Researcher: The surface this nanobody covers spans strand residues, a neighbouring helix and nearby loops. It belongs to a predicted nuclease of the RNAse H fold, HicB family, from Alphaproteobacteria.

Target sequence: MGERPHYKIIIEPLSEEDGGGFVATVPDLPGCMSDGATEFEAVQNVQDAITCWIEAAEENHRPIPVPSHLRPAAAG

Starting nanobody: QLQLVESGGGLVQAGGSMRLSCAASGSIRVQAMGWHRQAPGKQRELVAAISLRGTDYDDSVKGRFTISRDNTKNTVYLQMNSLKVEDTAVYYCARLFGPDDGLVYWGQGTQVTVSS

A model of the two together, with the target as the first chain:
């Protein structure tokens, strides 16, 4: 388990036009996503994307978002 | 453990062609990917981008450069034709995490030098 937070991951099927399979997106990390032939593979592959996102954020001195499910309600 | 590895750069005469490759460690099919370049004394600039929605190019390279990808090899390409001396730069592969002020994950870069 290390120090990295666990983010909400949304799995959706991709249309035939987009090549089928599944996309995994991370709503709390804008633009962070990956894909797989199965839902399981999409979740596995998105872990790599999360790592890259966090590394890019650190390189640009941007704060790492707190997962929204851990924020107090109406934290505003 | 490098996530993006560029190759294919080098020295080429003006008017020539060159193809750059960028091997990603993981799946890139749904991700926005790009090539940027940085010429001496200039800011790094986007040259070409590719996503599920299509491709986009800087005006200075339209008709000469083509971005493409091979999802089975997790590799993005930049085919550069009709090269000009002003195309001389370090070219960087990138994962683009957003269209405007989004984050960019950079490769290490590959030098392209166009001689007259």
């Amino acid at each position: 388990m290390g120090e990295r937070p666990h983010y909400k991951i949304i799995i959706e099927p991709l249309s035939e036009e987009d090549g089928g399979g599944f996309v995994a997106t991370v709503p709390d990390l804008p633009g962070c996503m990956s894909d797989g032939a199965t839902e399981f593979e999409a979740v596995q592959n998105v872990q790599d994307a999360i790592t890259c996102w966090i590394e890019a954020a650190e390189e640009n001195h941007r704060p790492i978002p707190v997962p929204s499910h851990l924020r107090p309600a109406a934290a505003g | 453990q490098l996530q993006l590895v560029e190759s294919g750069g080098g020295l080429v005469q003006a008017g020539g062609s060159m193809r750059l490759s960028c091997a990603a460690s993981g799946s890139i099919r749904v991700q926005a990917m790009g090539w940027h370049r940085q010429a001496p004394g200039k800011q790094r600039e986007l040259v070409a981008a590719i996503s599920l929605r299509g491709t986009d190019y800087d005006d200075s390279v339209k008709g000469r450069f083509t971005i493409s990808r091979d999802n089975t090899k997790n590799t993005v390409y930049l085919q550069m034709n009709s090269l000009k001396v002003e195309d001389t730069a370090v070219y960087y592969c990138a994962r683009l995490f957003g269209p405007d002020d989004g984050l960019v994950y950079w490769g290490q870069g590959t030098q392209v030098t166009v001689s007259s």

Modeller: All structures and outcomes here are expectations from a structure prediction model, and real binding may differ. Numbering is sequential along each chain and follows no antibody scheme.

Researcher: What comes of p.Arg29His and p.Gln31Asn in CDR1, with p.Arg95Met in CDR3?

Modeller: The modelled interface improves greatly, and this variant becomes the working design. His29 trades arginine's salt bridge to target Asp35 for a backbone hydrogen bond, while Asn31 keeps the bond to target Met33's backbone. Met95 gives up a salt bridge to target Asp48 and has no steady partner. Elsewhere, binder Gln1 gains target Thr51 and Glu55, and binder Val30 reaches target Leu14. No substitution can take the credit from this variant alone.

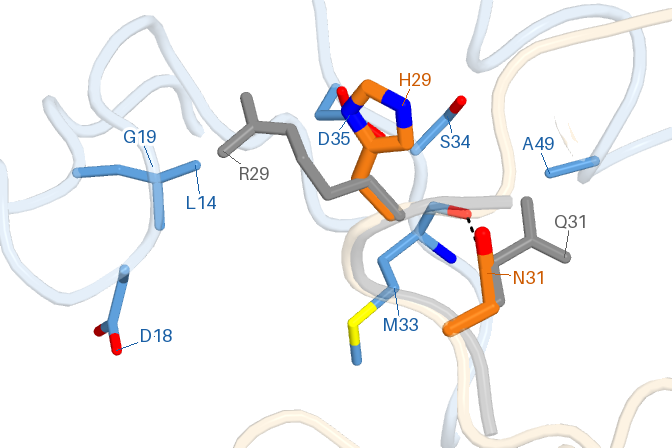
Substitutions p.Arg29His and p.Gln31Asn near target Met33 and Asp35, with old side chains gray, new ones orange and target residues blue. Throughout, dashed lines are the polar contacts of just the one model drawn; the text follows the consensus of the predictions, so the two can differ.

Researcher: And p.Tyr105Asn in CDR3?

Modeller: It is predicted to impair binding severely. Tyrosine rests against Cys52 on the target helix, whereas asparagine only grazes it, and binder Gln1, Leu2 and Leu103 also lose helix contacts. A small polar group probably covers this patch poorly.

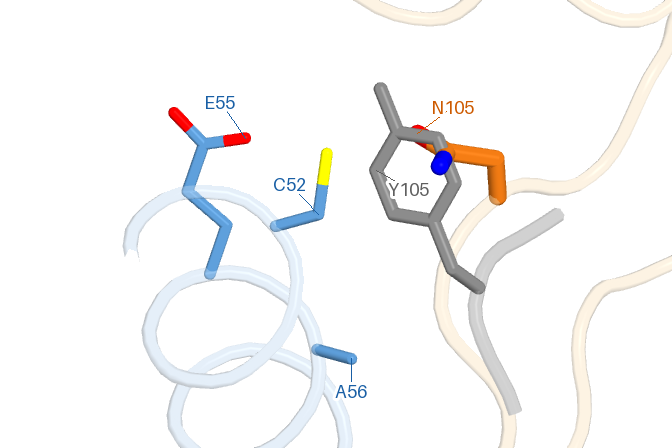
Substitution p.Tyr105Asn beside target Cys52, Glu55 and Ala56.

Researcher: What about p.Ile28Lys in CDR1, with p.Phe97Ile and p.Leu103Trp in CDR3?

Modeller: They are computed to be highly unfavorable, and the nanobody cannot be placed reliably. In the working design, Phe97 and Leu103 both lie against target Trp53, so reshaping both may spoil a hydrophobic cluster.

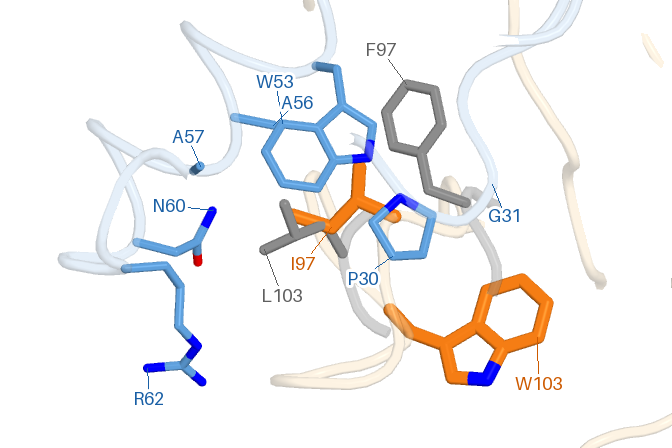
Substitutions p.Phe97Ile and p.Leu103Trp around target Trp53 and Ala56.

Researcher: How does p.Val30Trp in CDR1 fare?

Modeller: It is predicted to destabilize the complex greatly, leaving no dependable pose. Valine nestles among target Leu14, Val23, Met33, Ser34 and Asp35, a space probably too tight for an indole ring.

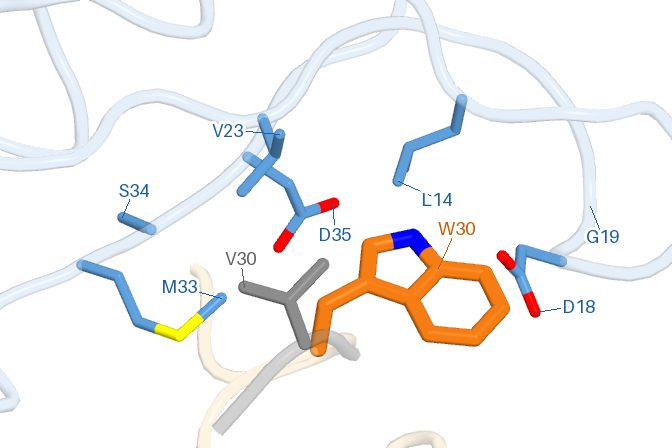
Substitution p.Val30Trp among target Leu14, Val23 and Met33.

Researcher: Suppose p.His29Arg, p.Asn31His and p.Phe97Ile come together?

Modeller: The modelled interface deteriorates sharply. Arg29 regains its salt bridge to target Asp35, and His31 still bonds to target Met33's backbone. Ile97, however, exchanges the ring's packing against target Gly31, Cys32, Cys52 and Trp53 for a backbone hydrogen bond to that tryptophan. The added polar contacts apparently cannot compensate.

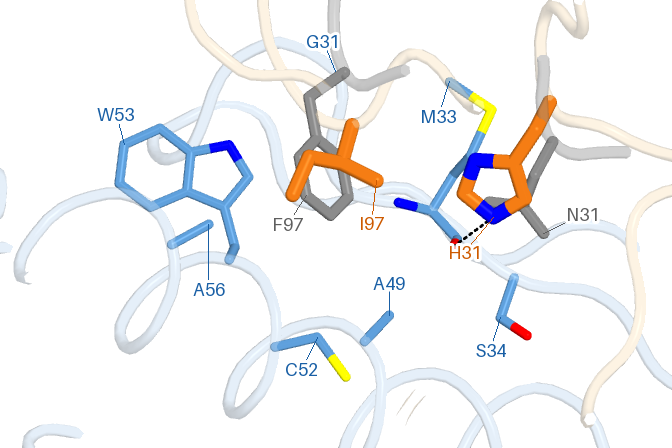
Substitutions p.Phe97Ile and p.Asn31His near target Met33, Cys52 and Trp53.

Researcher: And p.Phe97Ile by itself?

Modeller: Alone, it is computed to be strongly unfavorable. Isoleucine keeps target Trp53 but loses Gly31, Cys32 and Cys52. Hydrophobicity seems insufficient here: the flat ring probably spans the gap between target loop and helix as a shorter, branched chain cannot.

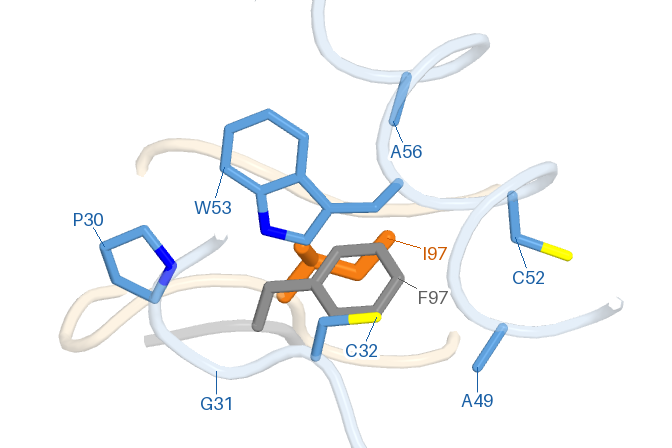
Substitution p.Phe97Ile with target Gly31, Cys32, Cys52 and Trp53.

Researcher: What does p.Asp101Thr do in CDR3?

Modeller: It is predicted to improve binding and joins the working design. The backbone hydrogen bond to target Arg62 remains, and threonine adds packing against target Pro30. Its methyl group plausibly suits that nonpolar ring better than a carboxylate does.

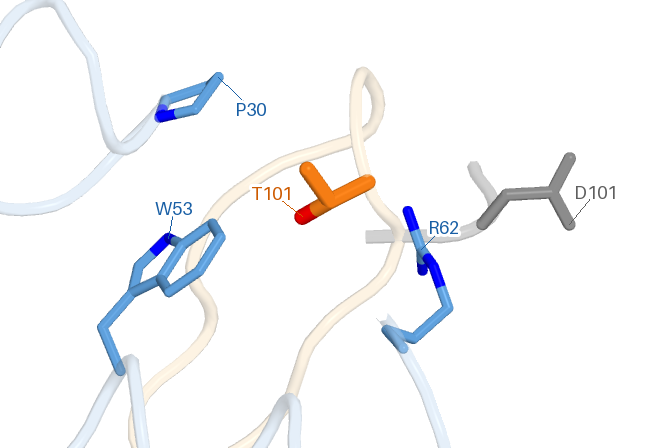
Substitution p.Asp101Thr near target Pro30 and Arg62, with the old binder laid onto the new pose.

Researcher: How about p.Ile28Phe and p.Phe97Ile, with p.Arg53Asp in CDR2?

Modeller: Predicted binding is badly impaired, with no trustworthy placement. Binder Ile28 and Arg53 only skim target Asp35 and Asp18, respectively, beforehand. A new acid near the latter might be repelled, but losing the Phe97 ring could be explanation enough.

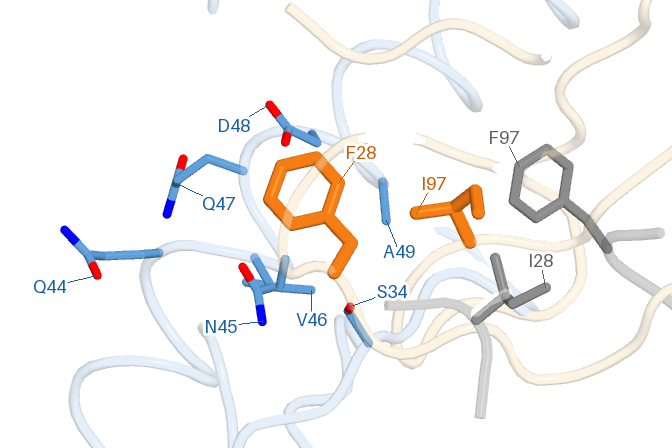
Substitutions p.Phe97Ile and p.Ile28Phe with target Ser34, Asn45 and Ala49, the variant laid onto the earlier design's pose.

Researcher: What follows from p.Ser27Lys and p.Val30Pro in CDR1, plus p.Tyr105Phe?

Modeller: A large destabilization of the complex is predicted. Lys27 replaces serine's hydrogen bond to target Asp35 with a salt bridge, and Phe105 still covers target Cys52. But proline loses target Leu14 and Val23, and the backbone bonds from binder positions 29 and 30 to target Asp35 disappear. Proline lacks an amide hydrogen and restricts the backbone, which may explain those lost bonds.

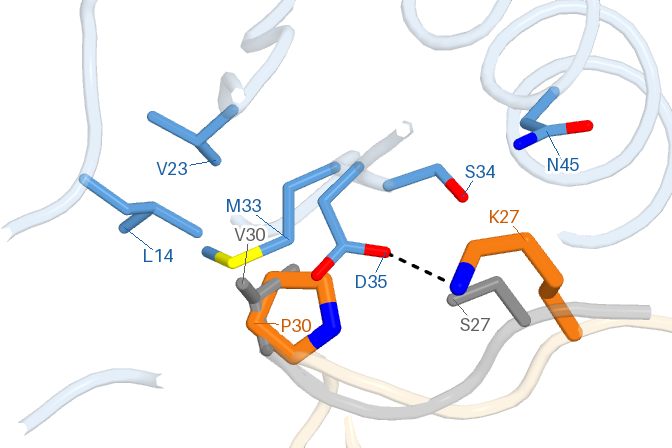
Substitutions p.Val30Pro and p.Ser27Lys near target Val23, Asp35 and Asn45.

Researcher: And p.Leu103Ile?

Modeller: That is computed to be unfavorable. Isoleucine retains target Trp53, Ala56 and Ala57 but misses Asn60 and Arg62. Leucine branches farther from the backbone, which probably helps it reach the end of the helix.

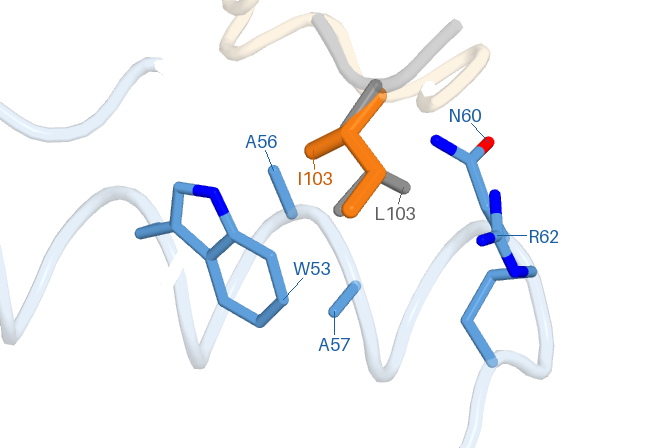
Substitution p.Leu103Ile beside target Trp53, Asn60 and Arg62.

Researcher: What of p.Ser27Gln, p.Arg53His and p.Phe97Ile?

Modeller: This variant is predicted to destabilize the complex markedly. Its pose is too uncertain for reading contacts, though removing the ring from target Cys32, Cys52 and Trp53 is a likely contributor.

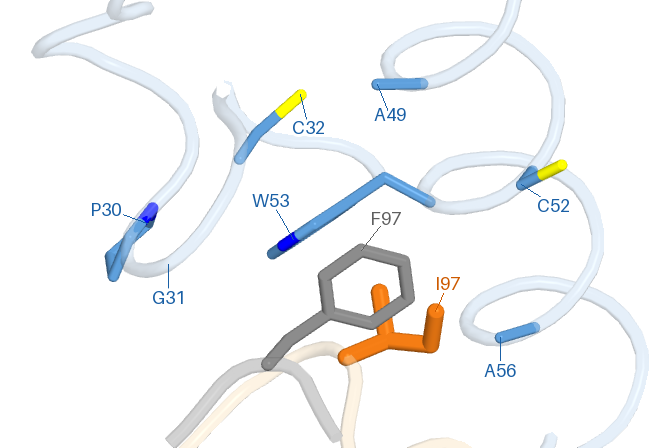
Substitution p.Phe97Ile among target Cys32, Cys52 and Trp53.

Researcher: How does p.Val30Trp do alongside p.Phe97Thr and p.Val104Ile in CDR3?

Modeller: The computed effect is very unfavorable, and no credible arrangement emerges. Binder Val104 only brushes target Ala56, so I would sooner suspect the replacement of Val30 and Phe97, both well packed in the working design.

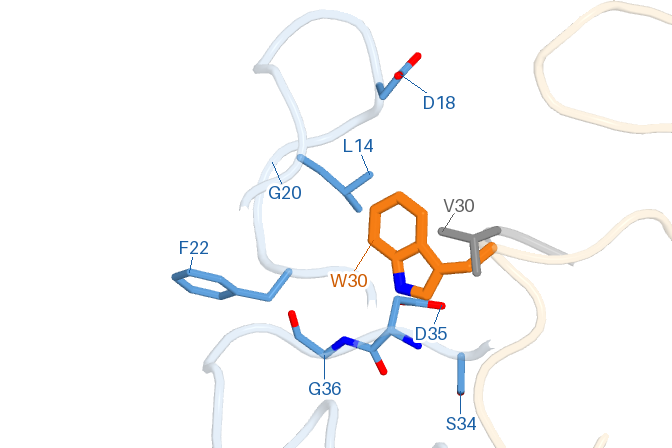
Substitution p.Val30Trp near target Leu14, Ser34 and Asp35, the variant laid onto the earlier design's pose.

Researcher: And p.Ser27Gln and p.Arg53His with p.Tyr105Met?

Modeller: The modelled interface deteriorates. Gln27 keeps the hydrogen bond to target Asp35 and adds Asn45, Met105 stays on target Cys52, and His53 has no lasting contact. The cost may be indirect, since binder Gln1 loses its backbone bond to target Asp48 and binder Phe97 leaves target Cys32.

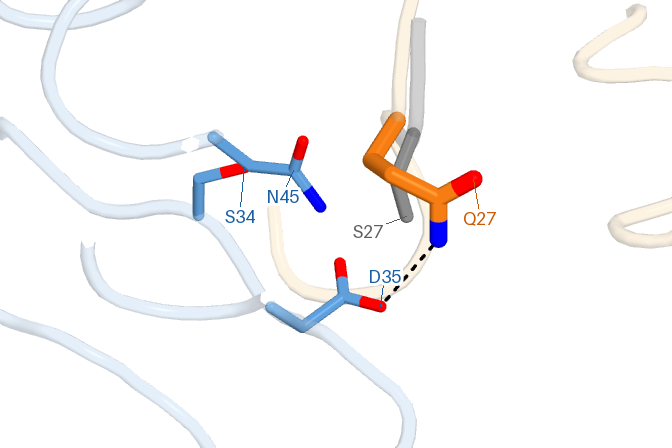
Substitution p.Ser27Gln beside target Ser34, Asp35 and Asn45.

Researcher: What happens with p.Met95Arg, restoring the starting residue?

Modeller: It is predicted to impair binding. Arginine meets target Ala49, whereas methionine has no steady partner, but binder Gln1 loses its bond to target Asp48. The contacts do not clearly explain the result; confining a charge beside the helix may be costly.

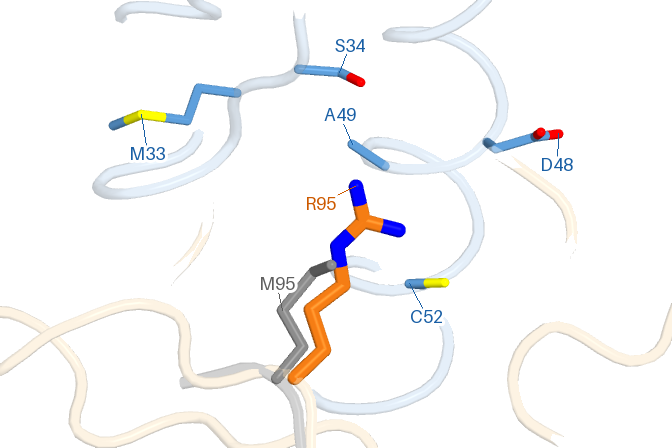
Substitution p.Met95Arg near target Asp48, Ala49 and Cys52.

Researcher: What about p.Asn31Leu, p.Arg53His and p.Phe97Ile?

Modeller: Together they are computed to be strongly unfavorable. Leu31 touches target Met33, but its side chain cannot make asparagine's hydrogen bond. His53 finds no regular partner, and Ile97 contacts target Gly31 and Trp53 while missing both cysteines. The cost of Leu31 itself cannot be separated out.

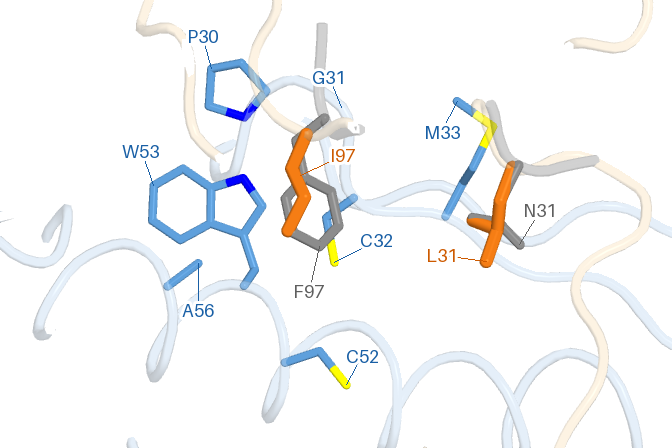
Substitutions p.Phe97Ile and p.Asn31Leu around target Cys32, Met33 and Trp53.

Researcher: And p.Arg53Lys, p.Phe97Asn and p.Val104Ile?

Modeller: They are predicted to impair binding greatly, leaving the pose unresolved. The substitutions at binder positions 53 and 104 are conservative and peripheral, so suspicion falls on the polar residue replacing Phe97.

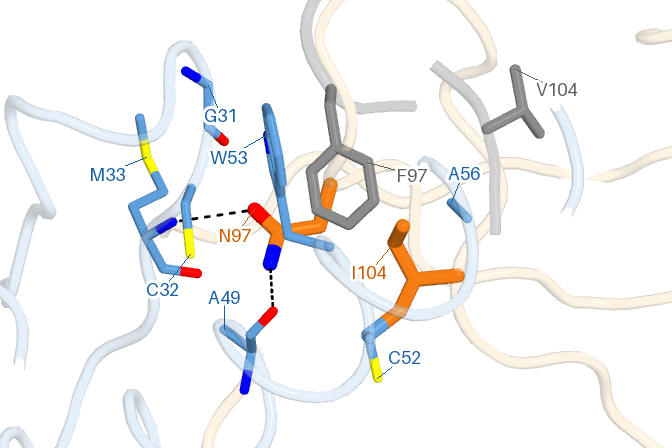
Substitutions p.Phe97Asn and p.Val104Ile near target Cys52, Trp53 and Ala56.

Researcher: How do p.Phe97Ile, p.Thr101Glu and p.Val104Ala fare?

Modeller: The modelled interface deteriorates severely, and the nanobody shifts. Ile97 only skims the ring's former site, Glu101 loses threonine's contacts with target Pro30 and Arg62, and Ala104 has no stable partner. Binder Pro99 picks up target Pro30, evidently without making up the difference.

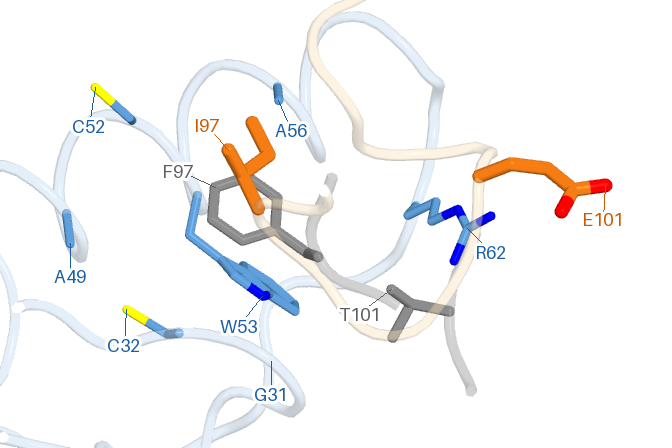
Substitutions p.Phe97Ile and p.Thr101Glu with target Cys52, Trp53 and Arg62.

Researcher: And p.Phe97Asn alone?

Modeller: It is predicted to destabilize the complex greatly, with no reliable placement. Asparagine presumably offers too little nonpolar surface to target Cys32, Cys52 and Trp53.

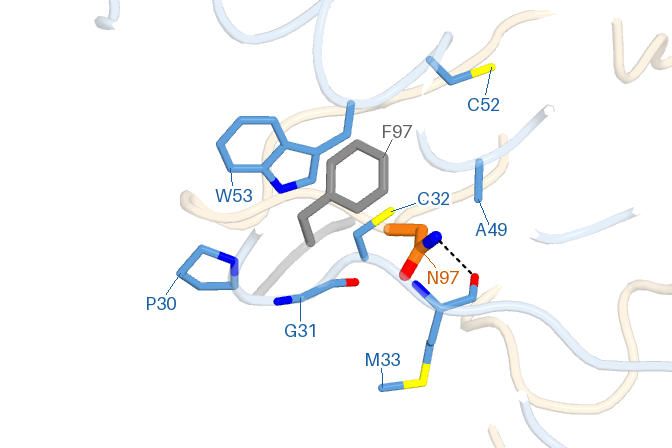
Substitution p.Phe97Asn among target Cys32, Cys52 and Trp53.

Researcher: Which design comes out best overall?

Modeller: The one carrying p.Arg29His, p.Gln31Asn, p.Arg95Met and p.Asp101Thr. It is computed to be far more favorable than the start, with a confidently modelled interface.

Its sequence: QLQLVESGGGLVQAGGSMRLSCAASGSIHVNAMGWHRQAPGKQRELVAAISLRGTDYDDSVKGRFTISRDNTKNTVYLQMNSLKVEDTAVYYCAMLFGPDTGLVYWGQGTQVTVSS

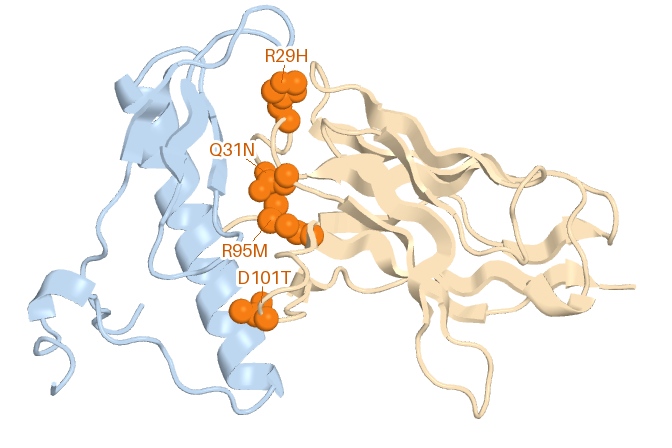
The whole final complex, with the target pale blue, the binder pale orange and side chains that differ from the start as orange spheres.

Researcher: So what does this target want from a binder?

Modeller: Along the target's strand surface, the predictions favor compact, hydrophobic Val30 in CDR1, backbone hydrogen bonds from binder positions 29 and 30 to target Asp35, and polar side chains at 27 and 31 that bond to target Asp35 and Met33's backbone. His29 and Asn31 are supported only as part of a combination.

Around the helix, they favor the binder's aromatic Phe97 between target Cys32, Cys52 and Trp53, Leu103 reaching the helix end, and a large side chain such as Tyr105 over target Cys52, with the binder's N-terminus alongside. They also prefer threonine to aspartate at binder position 101, beside target Pro30, and methionine to arginine at 95.

They disfavor isoleucine or asparagine at binder position 97, tryptophan and possibly proline at 30, isoleucine at 103 and asparagine at 105. In these models, an extra salt bridge does not rescue a variant that gives up close hydrophobic packing.